# Substitutions in a minibinder against RNA 2',3'-cyclic phosphodiesterase

Target, an RNA 2',3'-cyclic phosphodiesterase from Alphaproteobacteria: MSHRLFAALPVPDAVAERLLPLRTDLFGARWRQREHFHITLHFYGSVEIEMAEEIAQALEQVSQPMMQLQVDGVGWFGRKEPHLIHARIASDPALDELAEDCRRIARRLGLKTEARAFRPHITLAYCHHTPLADVMTWSETYQTLKTSSFMADEFHLYESFTGSRRQSRYQVQASYRLG

Starting minibinder, 77 residues: RRKKALEEAKLDLERLFKEAFFMSGGYLTRADLEHIFKDVLGDTPVQRQLVAAAKKMDETTDEEKAIAMMQKVMDAQ

Computed backbone of the complex, before any changes:
């Protein structure tokens, strides 16, 4: 049986409360619910139970400090054809190192890894035929969004479950302290 | 109806692909595709055809190729 796994930071309730009002009547936007909010560190993909156990075990060796993070602005990915809308996480070197540690574990265990640059964010919506101009207007409207900083003191290994006609459901499989 | 149910499954697959491809950084493996097909469709003839088609693809694939393959198989039903 395969397991779809990813490592991520949880989003605190206070931060989520600042993000939920950004959900507007934007055409084609499939807005995420509170329980879907996270800051992805690395996506491990579909793996067999033995590899899943190896990933969980290897993540115990990650050693990074607690970090103060902040949502600072909004954006979107997909250039001329928007794929998703997000809240941006302000740059933080410890966060970059944490994501790289998670990626290095995948390489060490023989999993295929993507060389794409790490862009920390919280996904707010996936776009379905949303016009670029509408996304740009939405982004300009909310570009000054800035939360108070929040302490990240743990990250999780999540399993993603899917079913017919259902959005993903995320379940914490393991938790790891920072600091 | 079978035709209506297949259209709904196709829309569900497209939505799940968008999430999965973004989280993966723009690629999925054959194992990822097979996992998603089984979760959405269960053990059905169309699911088995999708898995067989995925096995003919490169080890990894992008969203455009995955959707095109899925649409071709689903439209043949």

The target site lay across strands and adjoining loops. It combined basic residues (Arg4, Arg30, Arg32, Lys112, Arg116), aromatic residues (Phe6, Phe43, Phe77, Tyr126, Tyr170) and histidines (His38, His83, His128). All structures and outcomes here were computed, not measured, and real binding may differ.

Each variant was made from, and compared with, the best design so far, called the reference. The first reference was the starting design, whose placement on the target was uncertain.

## Lys18Trp + Met23Phe + Ala31Thr

Lys18Trp + Met23Phe + Ala31Thr ranked worse than the start. It added aromatic bulk to binder helix 1 and a branched side chain to helix 2. Neither design could be placed reliably, so contacts did not explain the result.

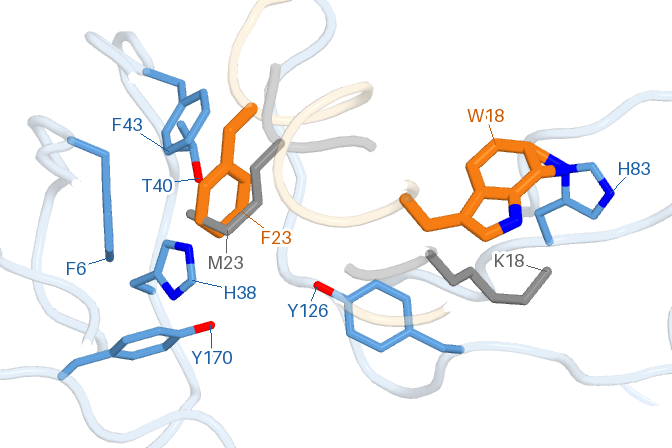
Met23Phe and Lys18Trp with target Phe6, Phe43, His83 and Tyr126, showing old side chains in gray, new ones in orange and target residues in blue. Each close-up shows one of several predicted models, with close polar atoms joined by dashes; the discussion ignores those that don't recur across predictions.

## Glu19Asp

Computed binding went down with Glu19Asp. This helix 1 substitution kept the negative charge on a shorter side chain, but the binder's placement stayed uncertain and no contact could be blamed.

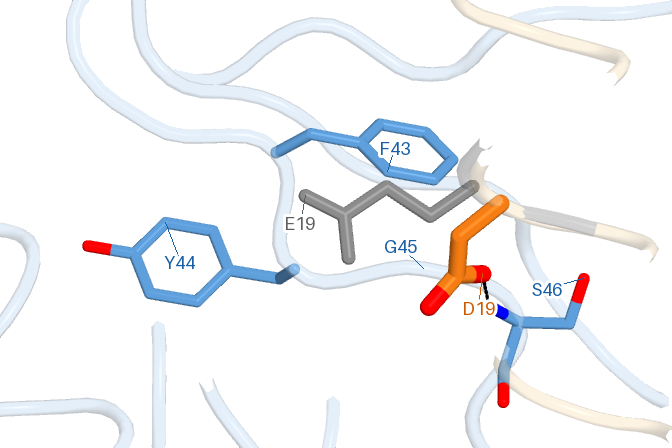
Glu19Asp with target Phe43, Tyr44, Gly45 and Ser46, the old binder laid onto the new pose.

## Arg15Asp + His35Ser

Arg15Asp + His35Ser ranked better and became the reference. The binder now took a defined position. Its Asp15, in helix 1, formed a salt bridge with target Arg30, lay against Tyr126 and hydrogen-bonded to His128. Its Ser35, in helix 2, bonded to target Arg4 through side chain and backbone. Reversing the charge near Arg30 plausibly turned repulsion into attraction, although neither substitution was tested alone.

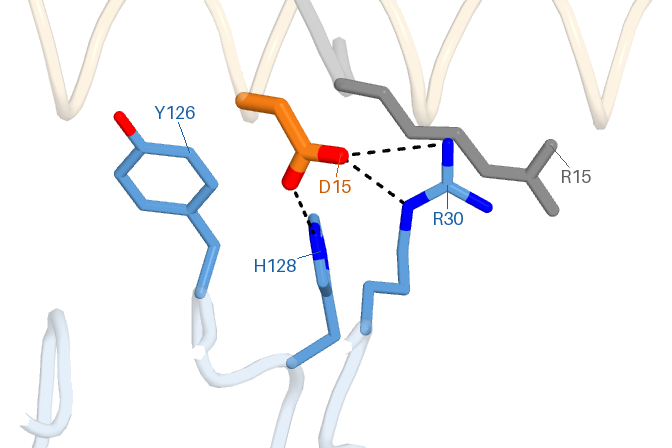
Arg15Asp with target Arg30, Tyr126 and His128.

## Lys18Gln

Lys18Gln lowered computed binding. In helix 1 of the reference, Lys18 rested against target His83 and Tyr126 and hydrogen-bonded to the Cys127 backbone. With glutamine the placement became uncertain, suggesting that lysine's reach or charge mattered.

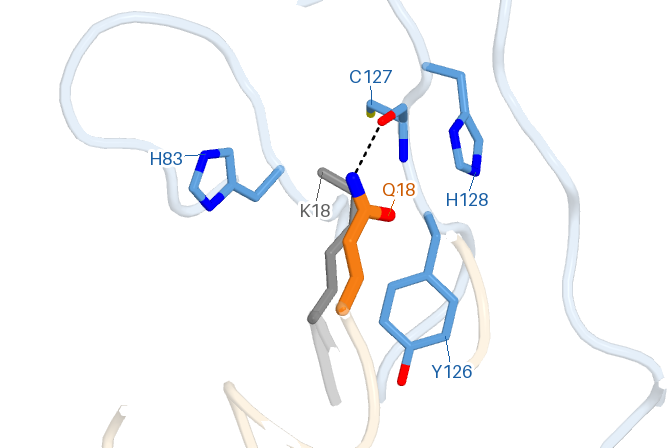
Lys18Gln with target His83, Tyr126, Cys127 and His128.

## Leu11Val + Asp39Leu

The Leu11Val + Asp39Leu variant ranked worse and could not be placed reliably. Binder Leu11 had contacted target His128, while Asp39 in helix 2 had paired with target Arg4 and touched Thr162. Valine has less reach and leucine cannot form a salt bridge, so either could have contributed.

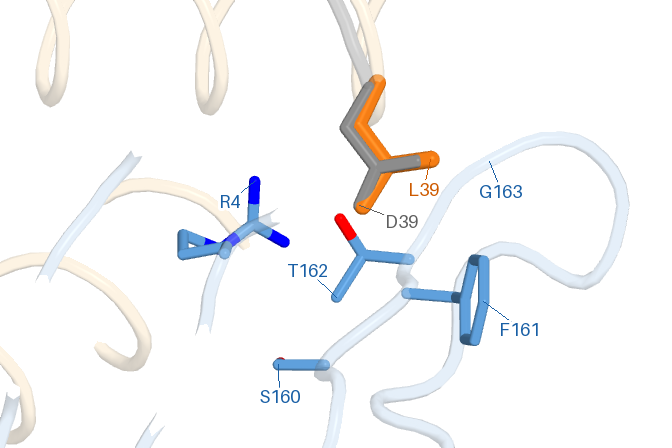
Asp39Leu with target Arg4, Phe161 and Thr162, the variant laid onto the earlier design's pose.

## Asp12Leu

Asp12Leu left computed binding about the same and was not kept. This helix 1 position traded a salt bridge with target Arg30 for contact with Arg166. Binder Gly25 gained a backbone hydrogen bond to target Arg116, and binder Glu14 lost its bond to target His128. The salt bridge appeared dispensable, perhaps because binder Asp15 also engaged Arg30.

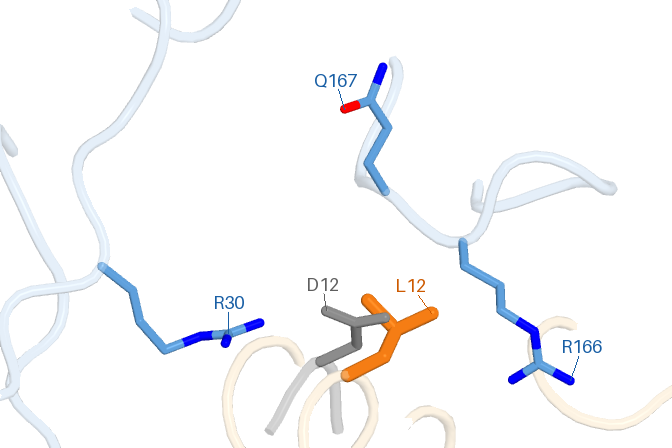
Asp12Leu with target Arg30, Arg166 and Gln167.

## Glu19Val

With Glu19Val, computed binding went down. Binder Glu19 had lain against target Tyr126 and Tyr170, hydrogen-bonding to the latter, whereas the variant had no well-defined position. Short, branched valine probably lacked the reach to engage these rings, and it is also less suited to a helix.

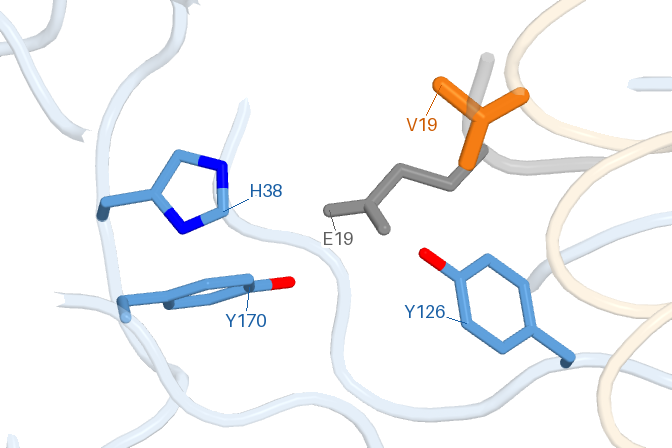
Glu19Val with target His38, Tyr126 and Tyr170.

## Leu16Gln + Glu19Met + Asp39His

Leu16Gln + Glu19Met + Asp39His ranked about level with the reference, which was retained. Binder Gln16 hydrogen-bonded to target Arg4 and Ser168, where leucine had made only glancing contact. Binder Met19 lay against target Phe43 and Tyr126 without the Tyr170 bond. Binder His39 replaced the salt bridge with packing against target Arg4 and Phe161 and a backbone bond to Thr162. Binder Asp32 and Ser35 lost their bonds to target Ser46 and Arg4, respectively, so gains and losses may have cancelled.

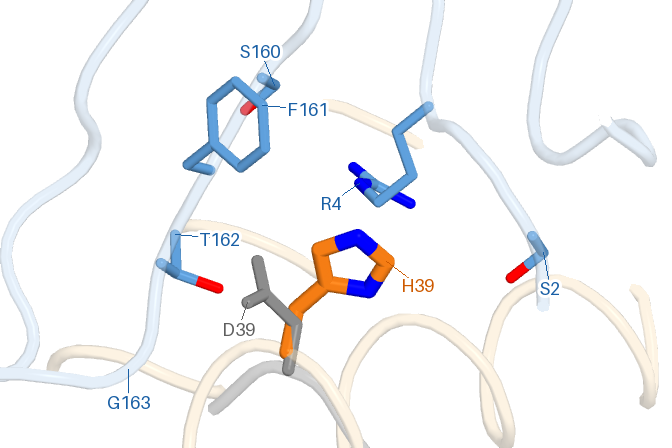
Asp39His with target Arg4, Phe161 and Thr162.

## Asp15Pro + Glu19Gln + Ala31Thr

Asp15Pro + Glu19Gln + Ala31Thr ranked far worse, and its placement was unresolved. It removed the acids facing target Arg30 and Tyr170, while binder Ala31 had only grazed target Ser46. Proline may also have distorted helix 1, but the effects could not be separated.

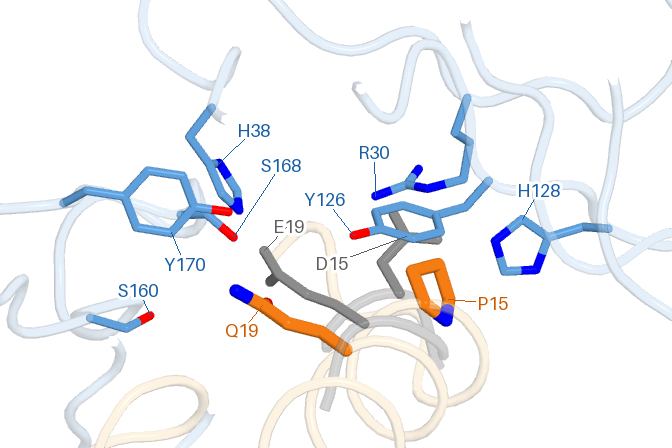
Glu19Gln and Asp15Pro with target Arg30, Tyr126, His128 and Tyr170, the variant laid onto the earlier design's pose.

## Glu19Gln + Gly26Ile + Asp39Val

Computed binding fell with Glu19Gln + Gly26Ile + Asp39Val, and no reliable arrangement emerged. The acids facing target Tyr170 and Arg4 became neutral. Binder Gly26 had only brushed target Arg116, though isoleucine could have strained the loop it occupied.

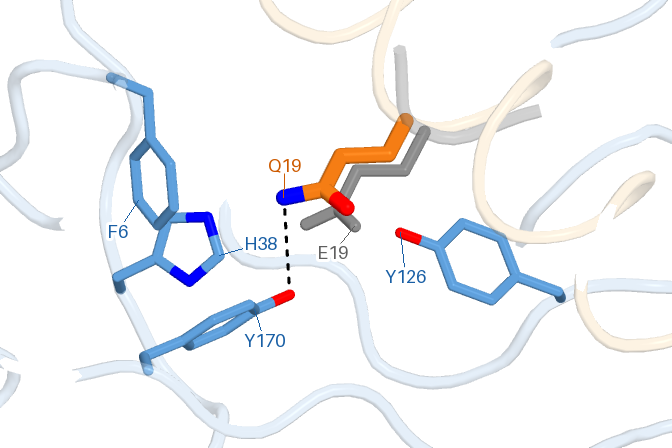
Glu19Gln with target Phe6, His38, Tyr126 and Tyr170.

## Leu16Gln + Ser24Lys + Thr60Trp

Leu16Gln + Ser24Lys + Thr60Trp made no clear difference to the ranking and was not carried forward. Binder Gln16 contacted target Thr162 and hydrogen-bonded to Ser168. The larger Lys24 and Trp60 met the same partners as before, target Phe43 and Lys112, respectively. Binder Lys18 and Glu19 gained bonds to target His83 and Tyr126, so extra hydrogen bonds did not guarantee a better rank.

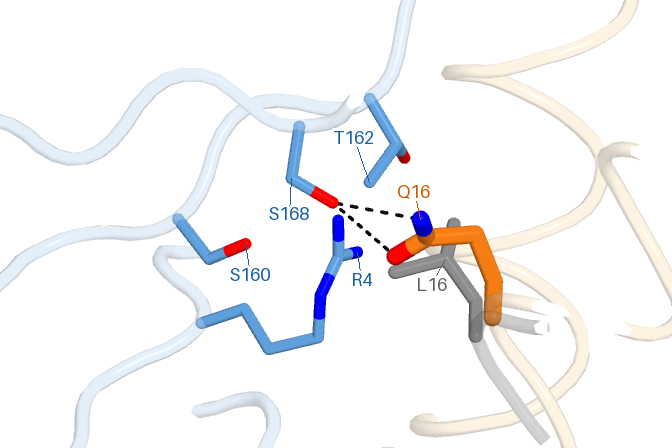
Leu16Gln with target Arg4, Ser160, Thr162 and Ser168.

## Asp15Asn + Glu63Lys

Asp15Asn + Glu63Lys sent computed binding sharply down and left the placement uncertain. Asparagine resembles aspartate in shape but cannot make its salt bridge with target Arg30. In binder helix 4, Glu63 had hydrogen-bonded to target His83. Both substitutions made the binder more positive, which probably suited this basic site poorly.

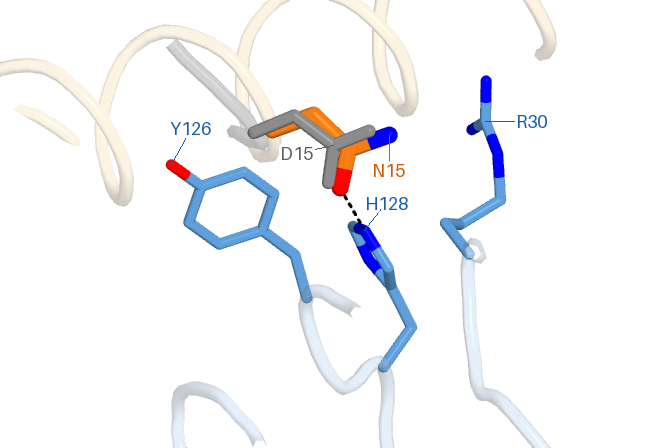
Asp15Asn with target Arg30, Tyr126 and His128.

## Leu11Phe + Glu14Asp + Asp39Ala

Leu11Phe + Glu14Asp + Asp39Ala ranked worse, with no dependable position on the target. Binder Leu11 and Glu14 had both contacted target His128, the glutamate also by a hydrogen bond. Resizing them may have disturbed that fit, while alanine removed the charge paired with target Arg4.

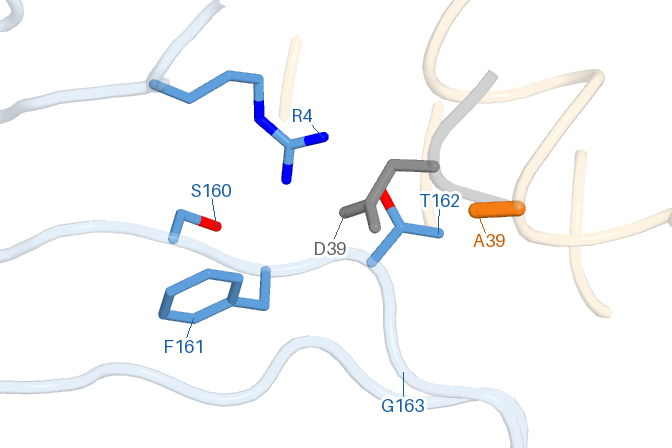
Asp39Ala with target Arg4, Phe161 and Thr162.

## Phe21Tyr

Phe21Tyr ranked far better and became the reference. In binder helix 1, Phe21 had scarcely reached target Arg116, and Tyr21 made no consistent target contact, so its own contacts did not explain the gain. Nearby, binder Lys18 gained a hydrogen bond to target His83. Binder Glu19 bonded to target Ser160 but left Tyr126, and binder Phe22 shifted from target His121 to His83. The added hydroxyl may have acted indirectly, by changing how the helix sat.

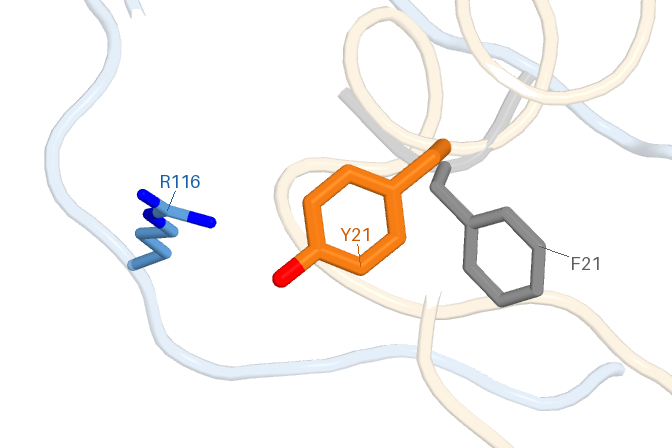
Phe21Tyr with target Arg116.

## Leu11Phe + Tyr27Trp + Val40Ile

Computed binding dropped steeply with Leu11Phe + Tyr27Trp + Val40Ile. In a binder loop, Trp27 still lay against target Lys112 and Glu114 but lacked tyrosine's hydrogen bond to the Lys112 backbone. Binder Phe11 added contact with target His129, and Ile40 pressed against target Arg166. Among other shifts, binder Glu19 lost its bond to target Ser160, while binder Glu8 gained a salt bridge with target Arg30. The lost bonds may have outweighed the gains, but no substitution was isolated.

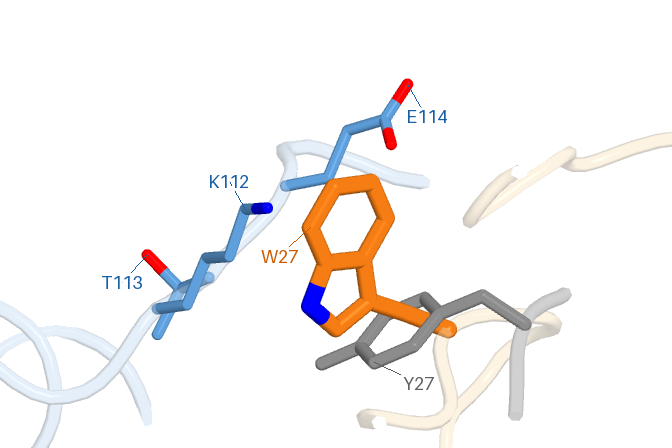
Tyr27Trp with target Lys112, Thr113 and Glu114.

## Glu19Ser + Ala20Arg + Val40Ala

The Glu19Ser + Ala20Arg + Val40Ala variant ranked far worse. In the reference, Glu19 formed a salt bridge with target Arg32 and hydrogen bonds to Ser160 and Tyr170, whereas serine bonded only to Tyr126. Binder Arg20 kept alanine's contact with target Phe43 and bonded to Ser160, but brought positive charge close to target Arg4. Binder Ala40 touched target Arg166. Lost polar contacts and charge repulsion were both plausible causes.

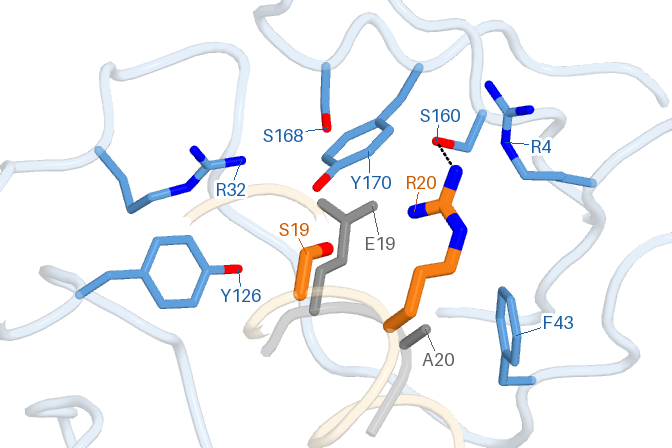
Glu19Ser and Ala20Arg with target Arg4, Arg32, Phe43, Tyr126, Ser160 and Tyr170.

## Leu16Gly + Phe22Tyr + Glu63Leu

Computed binding went up with Leu16Gly + Phe22Tyr + Glu63Leu, which became the reference. Binder Tyr22 kept the ring contacts with target Phe77, His83 and Leu84 and added hydrogen bonds to His83 and the Gly78 backbone. Binder Leu63 and Lys18 touched target His83, but neither position still bonded to it. Binder Gly16, like leucine, made little contact. The tyrosine hydroxyl offered a plausible explanation, although it was not tested separately.

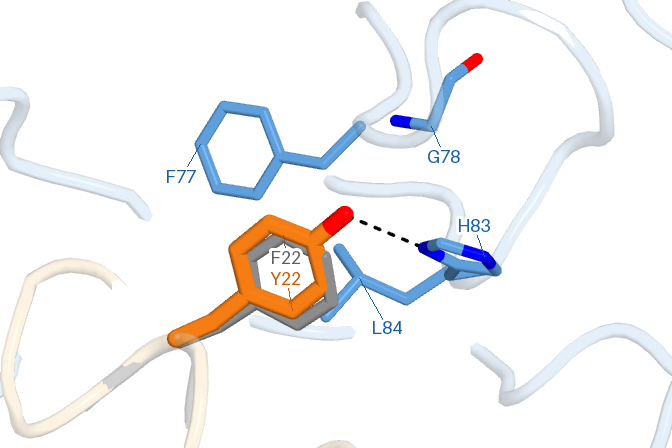
Phe22Tyr with target Phe77, Gly78, His83 and Leu84.

## Arg15Asp + Leu16Gly + Phe21Tyr + Phe22Tyr + His35Ser + Glu63Leu

The best design overall carried these six substitutions. It ranked far better than the start, and its interface was predicted with confidence.

Final sequence: RRKKALEEAKLDLEDGFKEAYYMSGGYLTRADLESIFKDVLGDTPVQRQLVAAAKKMDETTDLEKAIAMMQKVMDAQ

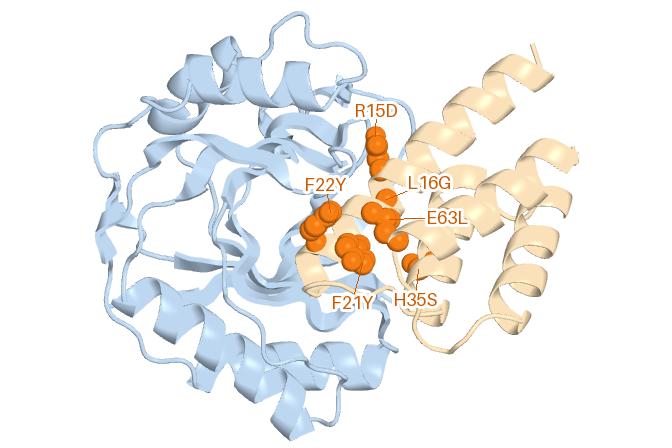
The whole final complex, with the target in pale blue, the binder in pale orange and side chains that differ from the start as orange spheres.

## What the predictions favored

The predictions favored an interface carried by binder helix 1, with acids facing target Arg30. Binder Glu8, Asp12 and Asp15 filled that role. Asp12 was replaceable, whereas both combinations that removed Asp15 ranked far worse. Position 18 favored lysine, reaching the target Cys127 backbone. Position 19 favored glutamate near target Tyr126, Ser160 and Tyr170, although methionine was tolerated in one combination.

Tyrosine was favored at binder position 21, apparently indirectly. The best design also had tyrosine at positions 22 and 27, against target His83 and Lys112, respectively, and its Ala20 and Met23 supplied nonpolar contact with target Phe43. In helix 2, Ser35 and Asp39 gave target Arg4 polar partners, and binder Asp32 bonded to target Ser46. Histidine was tolerated at position 39 in one combination.

The predictions disfavored glutamine at binder position 18 and short side chains at 19. On evidence from combined substitutions only, they also argued against positive charge facing target Arg30 or Arg4, aliphatic residues at binder position 39, phenylalanine or valine at 11, and tryptophan at 27.